# Tuning a nanobody against a Hyphomicrobiales surface antigen domain

A tyrosine on a β-strand, with a ring to lean against and a hydroxyl to hydrogen-bond, is the landmark of this site on a surface antigen domain-containing protein from Hyphomicrobiales. The binder is a 114-residue nanobody (VHH). All structures and outcomes here are computed predictions, unverified by measurement.

Target sequence: MTGRLTGGLVGDRSKSRAASETVSAAAAALYAAWQVDDLGRQLDDGDRRLAAEADFVALETGGAGIARDWHNPATGRHGQVTPGPAYAVNQYTCRDFVDAVVVDSRRETRRSTACRQPDGSWRPIS

Starting nanobody: DVQLQESGGGLVQAGGSLRLSCAASGSILSFGFLGWWRQAPGKEREFVARIVPGQPTRLADSVKGRFTISIDSAENTLALQMNRLKPEDTAVYYCFAMNNGMYWGQGTQVTVSS

Co-folded model of the target and the binder:
Amino acid sequence: MTGRLTGGLVGDRSKSRAASETVSAAAAALYAAWQVDDLGRQLDDGDRRLAAEADFVALETGGAGIARDWHNPATGRHGQVTPGPAYAVNQYTCRDFVDAVVVDSRRETRRSTACRQPDGSWRPIS
Amino acid sequence: DVQLQESGGGLVQAGGSLRLSCAASGSILSFGFLGWWRQAPGKEREFVARIVPGQPTRLADSVKGRFTISIDSAENTLALQMNRLKPEDTAVYYCFAMNNGMYWGQGTQVTVSS
Repeated sequence: MTGRLTGGLVGDRSKSRAASETVSAAAAALYAAWQVDDLGRQLDDGDRRLAAEADFVALETGGAGIARDWHNPATGRHGQVTPGPAYAVNQYTCRDFVDAVVVDSRRETRRSTACRQPDGSWRPIS
Repeated sequence: DVQLQESGGGLVQAGGSLRLSCAASGSILSFGFLGWWRQAPGKEREFVARIVPGQPTRLADSVKGRFTISIDSAENTLALQMNRLKPEDTAVYYCFAMNNGMYWGQGTQVTVSS
């Protein structure tokens, strides 16, 4: 196609994932919960994405009571998530977890519950 | 299909009591997680109380000592007894149940006047 002389970029529309897809699919419901949370509204989207991915990793692989930290170098904000023990609900696994975030030198916490879905994601009860 | 229906909401003076009930299609005892959440105007939905068989009943700190959650197997309902109500308890209260899915009721309004 000699028509590439006009723009050079007509051909390939495939591109890496957009920046808007910075959370994994498995953490998407956790991220959505941060977006509507009163504490989460004090954060920017980068903070919420990092917090949601930390939540997912803690729920999926973390030991009960073992905190996982996150830090956003762009904003200086940071937090941690501490998962509780797993418990069965019928055929599903659920865990309580505590998020802590430092905002304006104040440490704010919230307690949540999420349950592992068949597709490998964790869905918060909200 | 699971259907949950709350009842017992209404207007009450501060210091008063209300008892909420949640009826389920099918046996209430078939659920491995039963609970209540509430949502005040302009706020996110927040946890109130839950029962998970084999675990201690859990209540939010803000309602401990005032609210009690229970299963009434004779009536096939989940209940929330709310005592010493405060204006801050004003919200829509939602029943929640989980087995192979998560199910919410339509909500019942509780309004506590000062």

Numbering runs sequentially along each chain, with no antibody scheme. That tyrosine is the target's Tyr87, and at the start it and nearby Asp96 face the binder's CDR2. CDR1 meets the target's Asn90, while CDR3 and neighboring framework residues cover target Val89, Tyr92, Cys115 and Ile125. Each mutant is compared with the parent, meaning the best design so far.

## 1. R50H

For R50H, the predicted binding verdict is strongly unfavorable. In the parent, CDR2's Arg50 hydrogen-bonds to target Tyr87 and forms a salt bridge with target Asp96. With histidine, no reliable binding arrangement emerges. Being shorter and mostly neutral, it probably cannot bridge those partners, so the starting design stays.

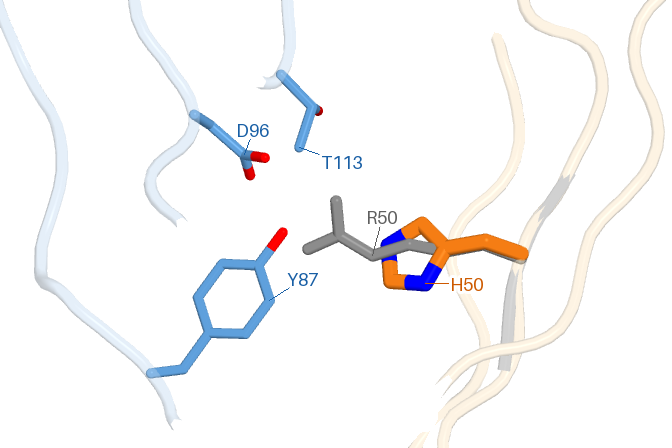
R50H laid onto the parent's pose, with the old side chain gray, the new one orange, and target Tyr87, Asp96 and Thr113 blue. The close-ups each come from a single predicted structure, whose polar contacts are dashed; a bond that most other predictions lack is treated as absent in the text.

## 2. F31S

With F31S, binding is expected to fall far below the parent's. Phe31 in CDR1 only grazes target Asn90, yet the serine mutant has no dependable placement on the target. So light a contact doesn't explain the loss, though the ring may support the loop's shape.

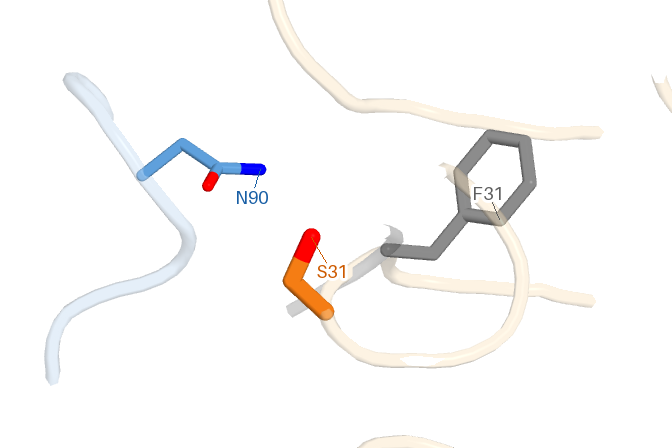
F31S beside target Asn90.

## 3. S30G

The modelled effect of S30G on binding is neutral. CDR1 position 30 brushes target Asn90 as either serine or glycine, suggesting that the small hydroxyl side chain contributes little. The parent keeps its serine.

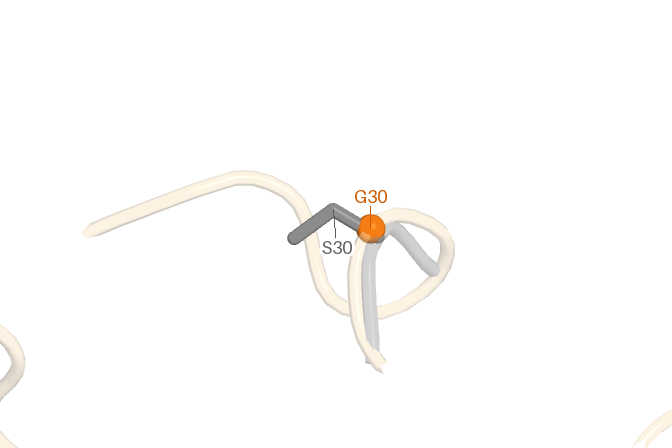
S30G, with no target residue near enough to draw.

## 4. R50V

R50V is predicted to leave the binder far less potent than the parent. Valine offers neither a hydrogen bond to target Tyr87 nor a charge for Asp96, and the complex becomes uncertain. A short hydrocarbon seems a poor match for these polar partners.

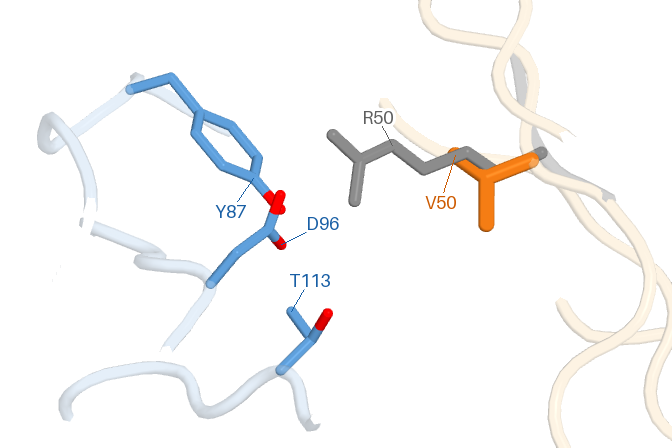
R50V laid onto the parent's pose, near target Tyr87, Asp96 and Thr113.

## 5. R50E

With R50E, the binder underperforms the parent by a wide computed margin. No convincing docking remains. In the parent's arrangement, glutamate would bring a negative charge toward target Asp96, presumably turning arginine's attraction into repulsion.

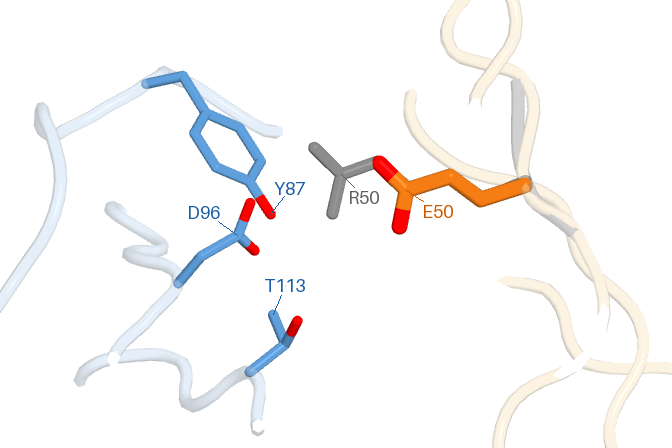
R50E laid onto the parent's pose, near target Tyr87, Asp96 and Thr113.

## 6. G101F

Looking at G101F, the predicted verdict is unfavorable. Neither glycine nor phenylalanine at this CDR3 position holds a steady target contact, although the binder's Arg50 now also leans against target Tyr87. The contacts don't account for the decline. Perhaps the loop needs glycine's backbone freedom.

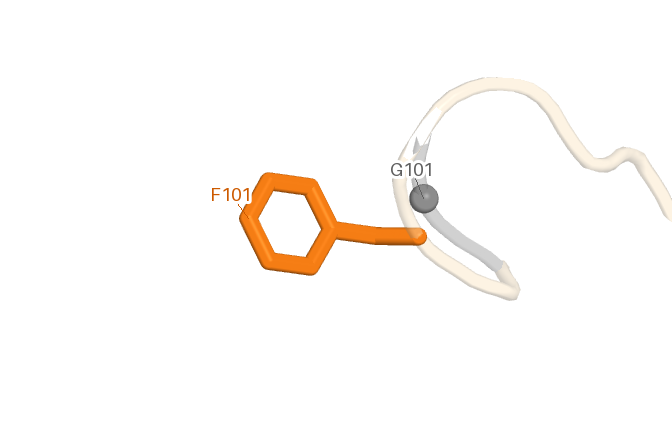
G101F, with no target residue near enough to draw.

## 7. T57I

Once T57I is made, binding is expected to increase over the parent's. This CDR2 position makes no lasting contact with the target before or after, so the contacts offer no explanation. Isoleucine might steady the stretch beside the binder's Arg58, which pairs with target Asp96. T57I is carried forward.

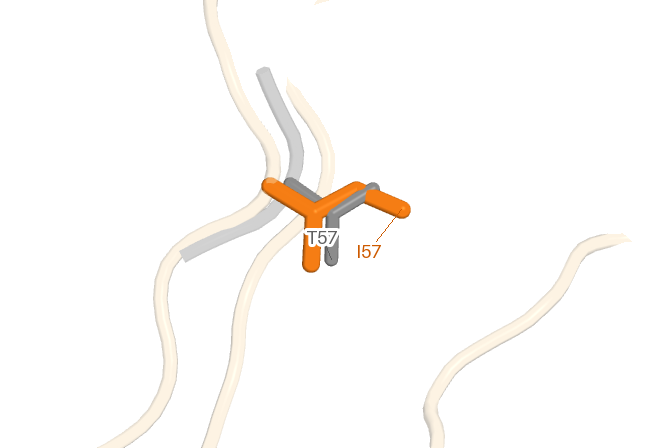
T57I, with no target residue near enough to draw.

## 8. G32L

The computed effect of G32L on binding is severely detrimental. Gly32 in CDR1 makes a backbone hydrogen bond to target Asn90. With leucine, the nanobody docks differently, and the new residue rests against target Val98 and Arg111, with a backbone hydrogen bond to the latter. The original fit probably has no room for this side chain, and the new contacts don't compensate.

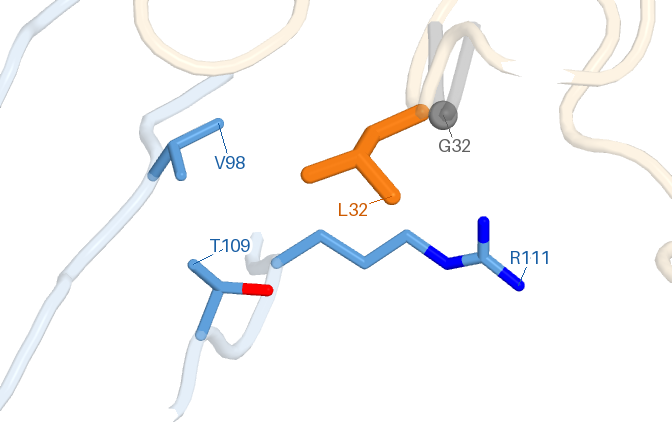
G32L with the parent laid onto the mutant's pose, near target Val98, Thr109 and Arg111.

## 9. M98I

M98I is predicted to make the binder more potent than the parent. Met98 in CDR3 lies against target Val89, Tyr92, Cys94 and Cys115, and isoleucine keeps only Val89 and Tyr92. Meanwhile, binder Ser30 gains a backbone hydrogen bond to target Asn90, and binder Met102 settles against Tyr92.

A compact, branched hydrophobe may let the surrounding loops seat better, even while touching less of the target itself. The parent is now T57I+M98I.

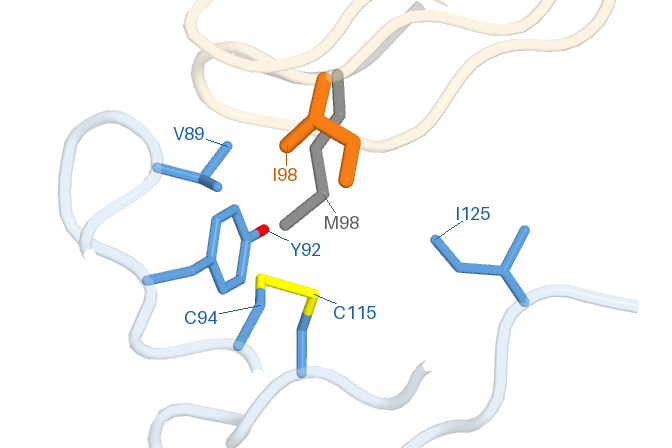
M98I among target Val89, Tyr92, Cys94, Cys115 and Ile125.

## 10. N100R

With N100R, the binder is modelled to perform like the parent. Asn100 in CDR3 hydrogen-bonds to target Tyr92 through backbone, and arginine keeps that link while adding a backbone bond to Gln91. Side-chain identity seems secondary here, and asparagine stays.

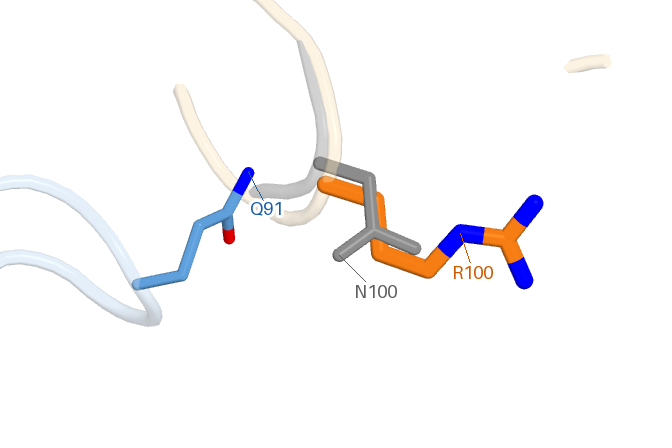
N100R beside target Gln91.

## 11. R50W

For R50W, the predicted verdict is heavily unfavorable. Tryptophan lies against target Pro85 and Tyr87 and hydrogen-bonds to Asp96, but the nanobody sits differently and the salt bridge from position 50 is gone. Histidine, valine, glutamate and tryptophan all lack arginine's long, positively charged arm, the likeliest common cause of their losses.

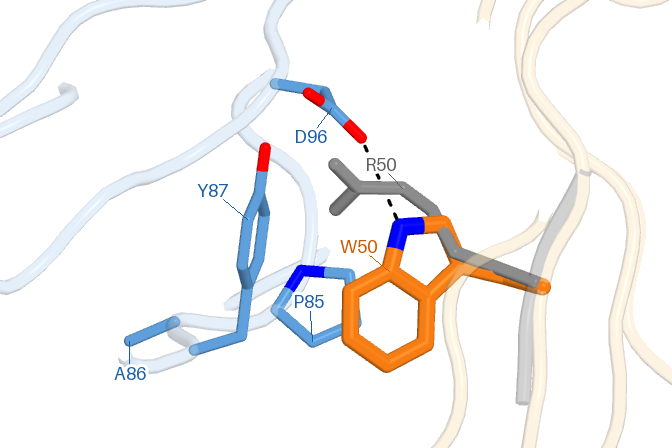
R50W with the parent laid onto the mutant's pose, near target Pro85, Ala86, Tyr87 and Asp96.

## 12. M102I

With M102I, binding is expected to decrease relative to the parent. CDR3's Met102 touches target Tyr92 and Cys115, whereas isoleucine reaches only Tyr92, and binder Asn100 loses its backbone hydrogen bond to that tyrosine. The swap that helps at position 98 hurts here, probably because this spot needs methionine's length and flexibility.

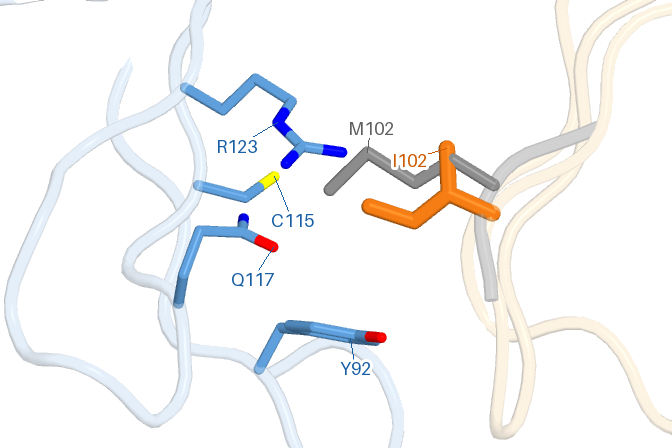
M102I among target Tyr92, Cys115, Gln117 and Arg123.

## 13. I98K

The predicted effect of I98K on binding is sharply detrimental. The parent's Ile98 nestles against target Val89 and Tyr92, while the lysine mutant finds no trustworthy fit. Burying a charge in that nonpolar patch is likely to be costly.

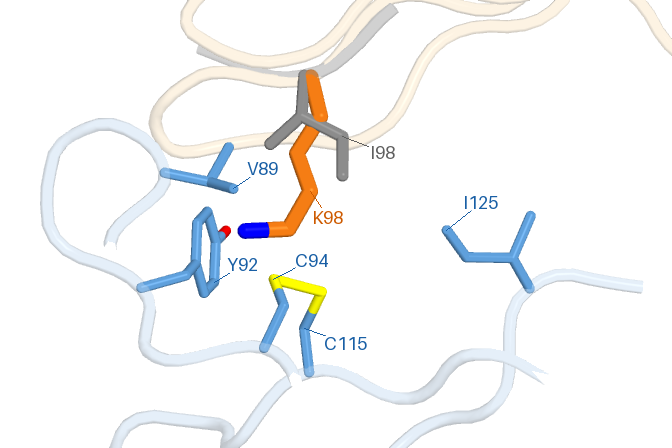
I98K laid onto the parent's pose, among target Val89, Tyr92, Cys94, Cys115 and Ile125.

## 14. I98T

I98T should, by prediction, make the binder much less potent than the parent. Its placement against target Val89 and Tyr92 can no longer be trusted. Threonine is branched like isoleucine but smaller and polar, so branching alone seems insufficient. Taken with methionine and lysine, this suggests position 98 needs a substantial hydrophobe.

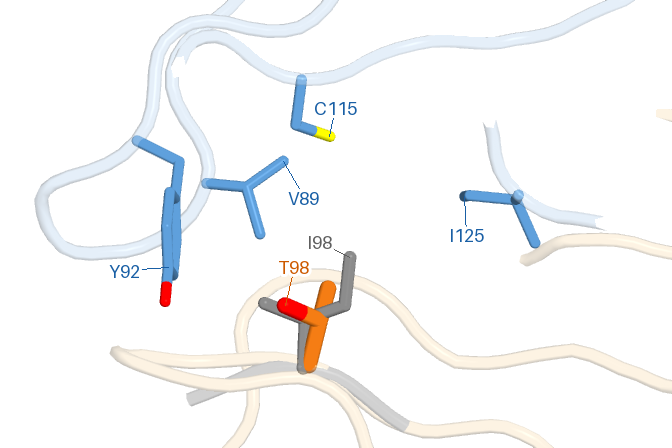
I98T laid onto the parent's pose, among target Val89, Tyr92, Cys115 and Ile125.

## 15. G101Y

With G101Y, the binder is computed to underperform the parent. Glycine and tyrosine both just skim target Tyr92, but binder Met102 loses its contact with that ring. As with phenylalanine, the added bulk earns no firm contact and may distort CDR3.

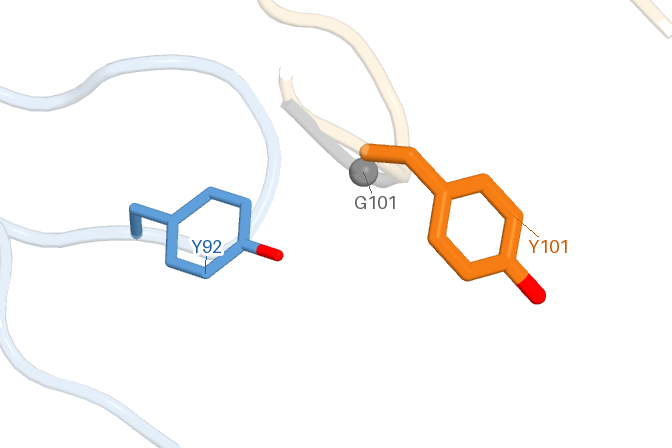
G101Y beside target Tyr92.

## 16. F96S

Looking at F96S, the predicted verdict is strongly unfavorable. Phe96, at the base of CDR3, presses against target Ile125, as do the binder's Phe33, Trp37 and Trp104. With serine, the bound arrangement is unresolved. Removing the ring probably leaves a polar gap in this aromatic cradle.

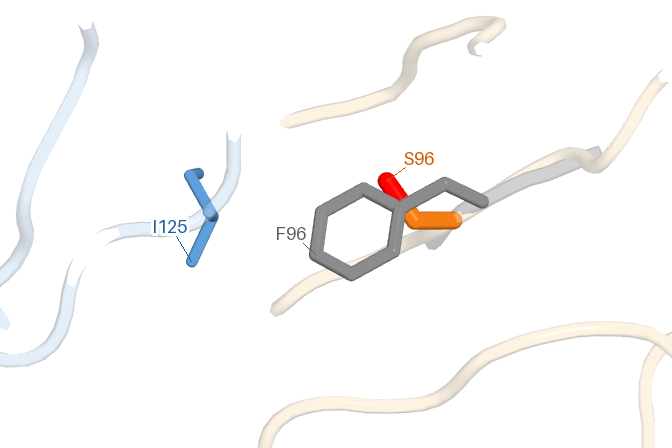
F96S beside target Ile125.

## 17. N99L

Once N99L is made, binding is expected to rise above the parent's. Either residue at this CDR3 position only lightly touches target Asn90, Gln91 and Tyr92. The differences lie next door: binder Gly101 gains a backbone hydrogen bond to Tyr92, and binder Met102 trades its Tyr92 contact for target Ile125. Leucine therefore seems to act by adjusting the loop, and it joins the parent.

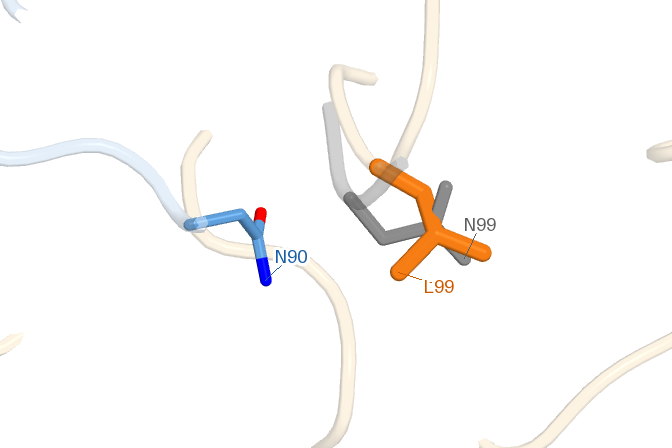
N99L beside target Asn90.

## 18. G101P

The modelled effect of G101P on binding is very detrimental. Gly101 now has a backbone hydrogen bond to target Tyr92, and the proline mutant yields no credible complex. Proline lacks a backbone NH and restricts the chain. Together with the aromatic substitutions, this suggests the loop favors glycine's small size and flexibility.

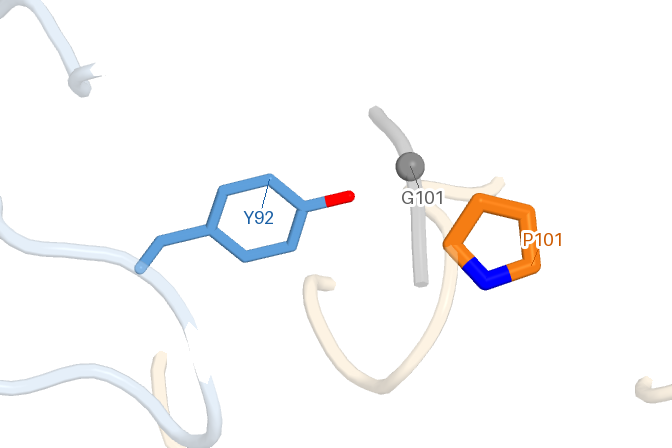
G101P beside target Tyr92.

## What this target wants

The best design is T57I+M98I+N99L, predicted to bind far better than the start, with a confidently modelled interface.

Final nanobody: DVQLQESGGGLVQAGGSLRLSCAASGSILSFGFLGWWRQAPGKEREFVARIVPGQPIRLADSVKGRFTISIDSAENTLALQMNRLKPEDTAVYYCFAILNGMYWGQGTQVTVSS

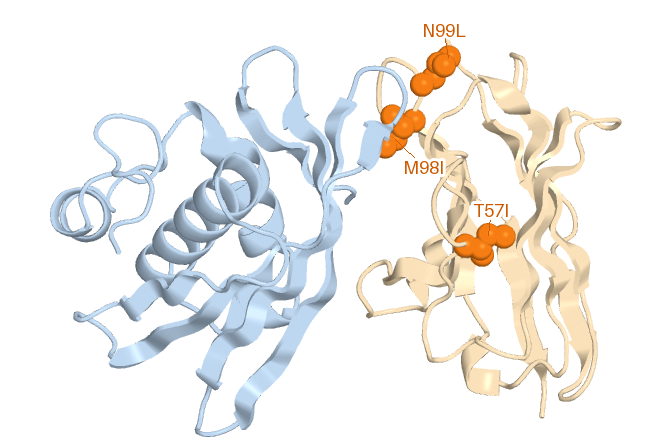
The final complex, with the target pale blue, the binder pale orange and the substituted side chains as orange spheres.

At target Tyr87 and Asp96, the predictions favor arginine at binder position 50, supplying a hydrogen bond and a salt bridge. Binder Arg58 also pairs with Asp96, and Val52 and Gln55 lie against Tyr87, though these positions go untested.

On the nonpolar surface, they favor isoleucine at binder position 98 against target Val89 and Tyr92, and flexible methionine at 102 against Cys115, Arg123 and Ile125. Binder Phe96 belongs against Ile125, alongside the untested Phe33, Trp37 and Trp104.

Backbone hydrogen bonds tie binder Ser30 and Gly32 to target Asn90, and binder Asn100 and Gly101 to target Tyr92. The predictions favor glycine at 32 and 101, while 30 and 100 each tolerate the substitution tried. They also favor Phe31, Ile57 and Leu99 in the binder, which touch little or nothing and may help by shaping the loops.

The changes they disfavor are losing the charge at position 50, putting polar or charged residues at 98, shortening 102, stripping the rings from 31 or 96, and crowding or stiffening the glycines at 32 and 101.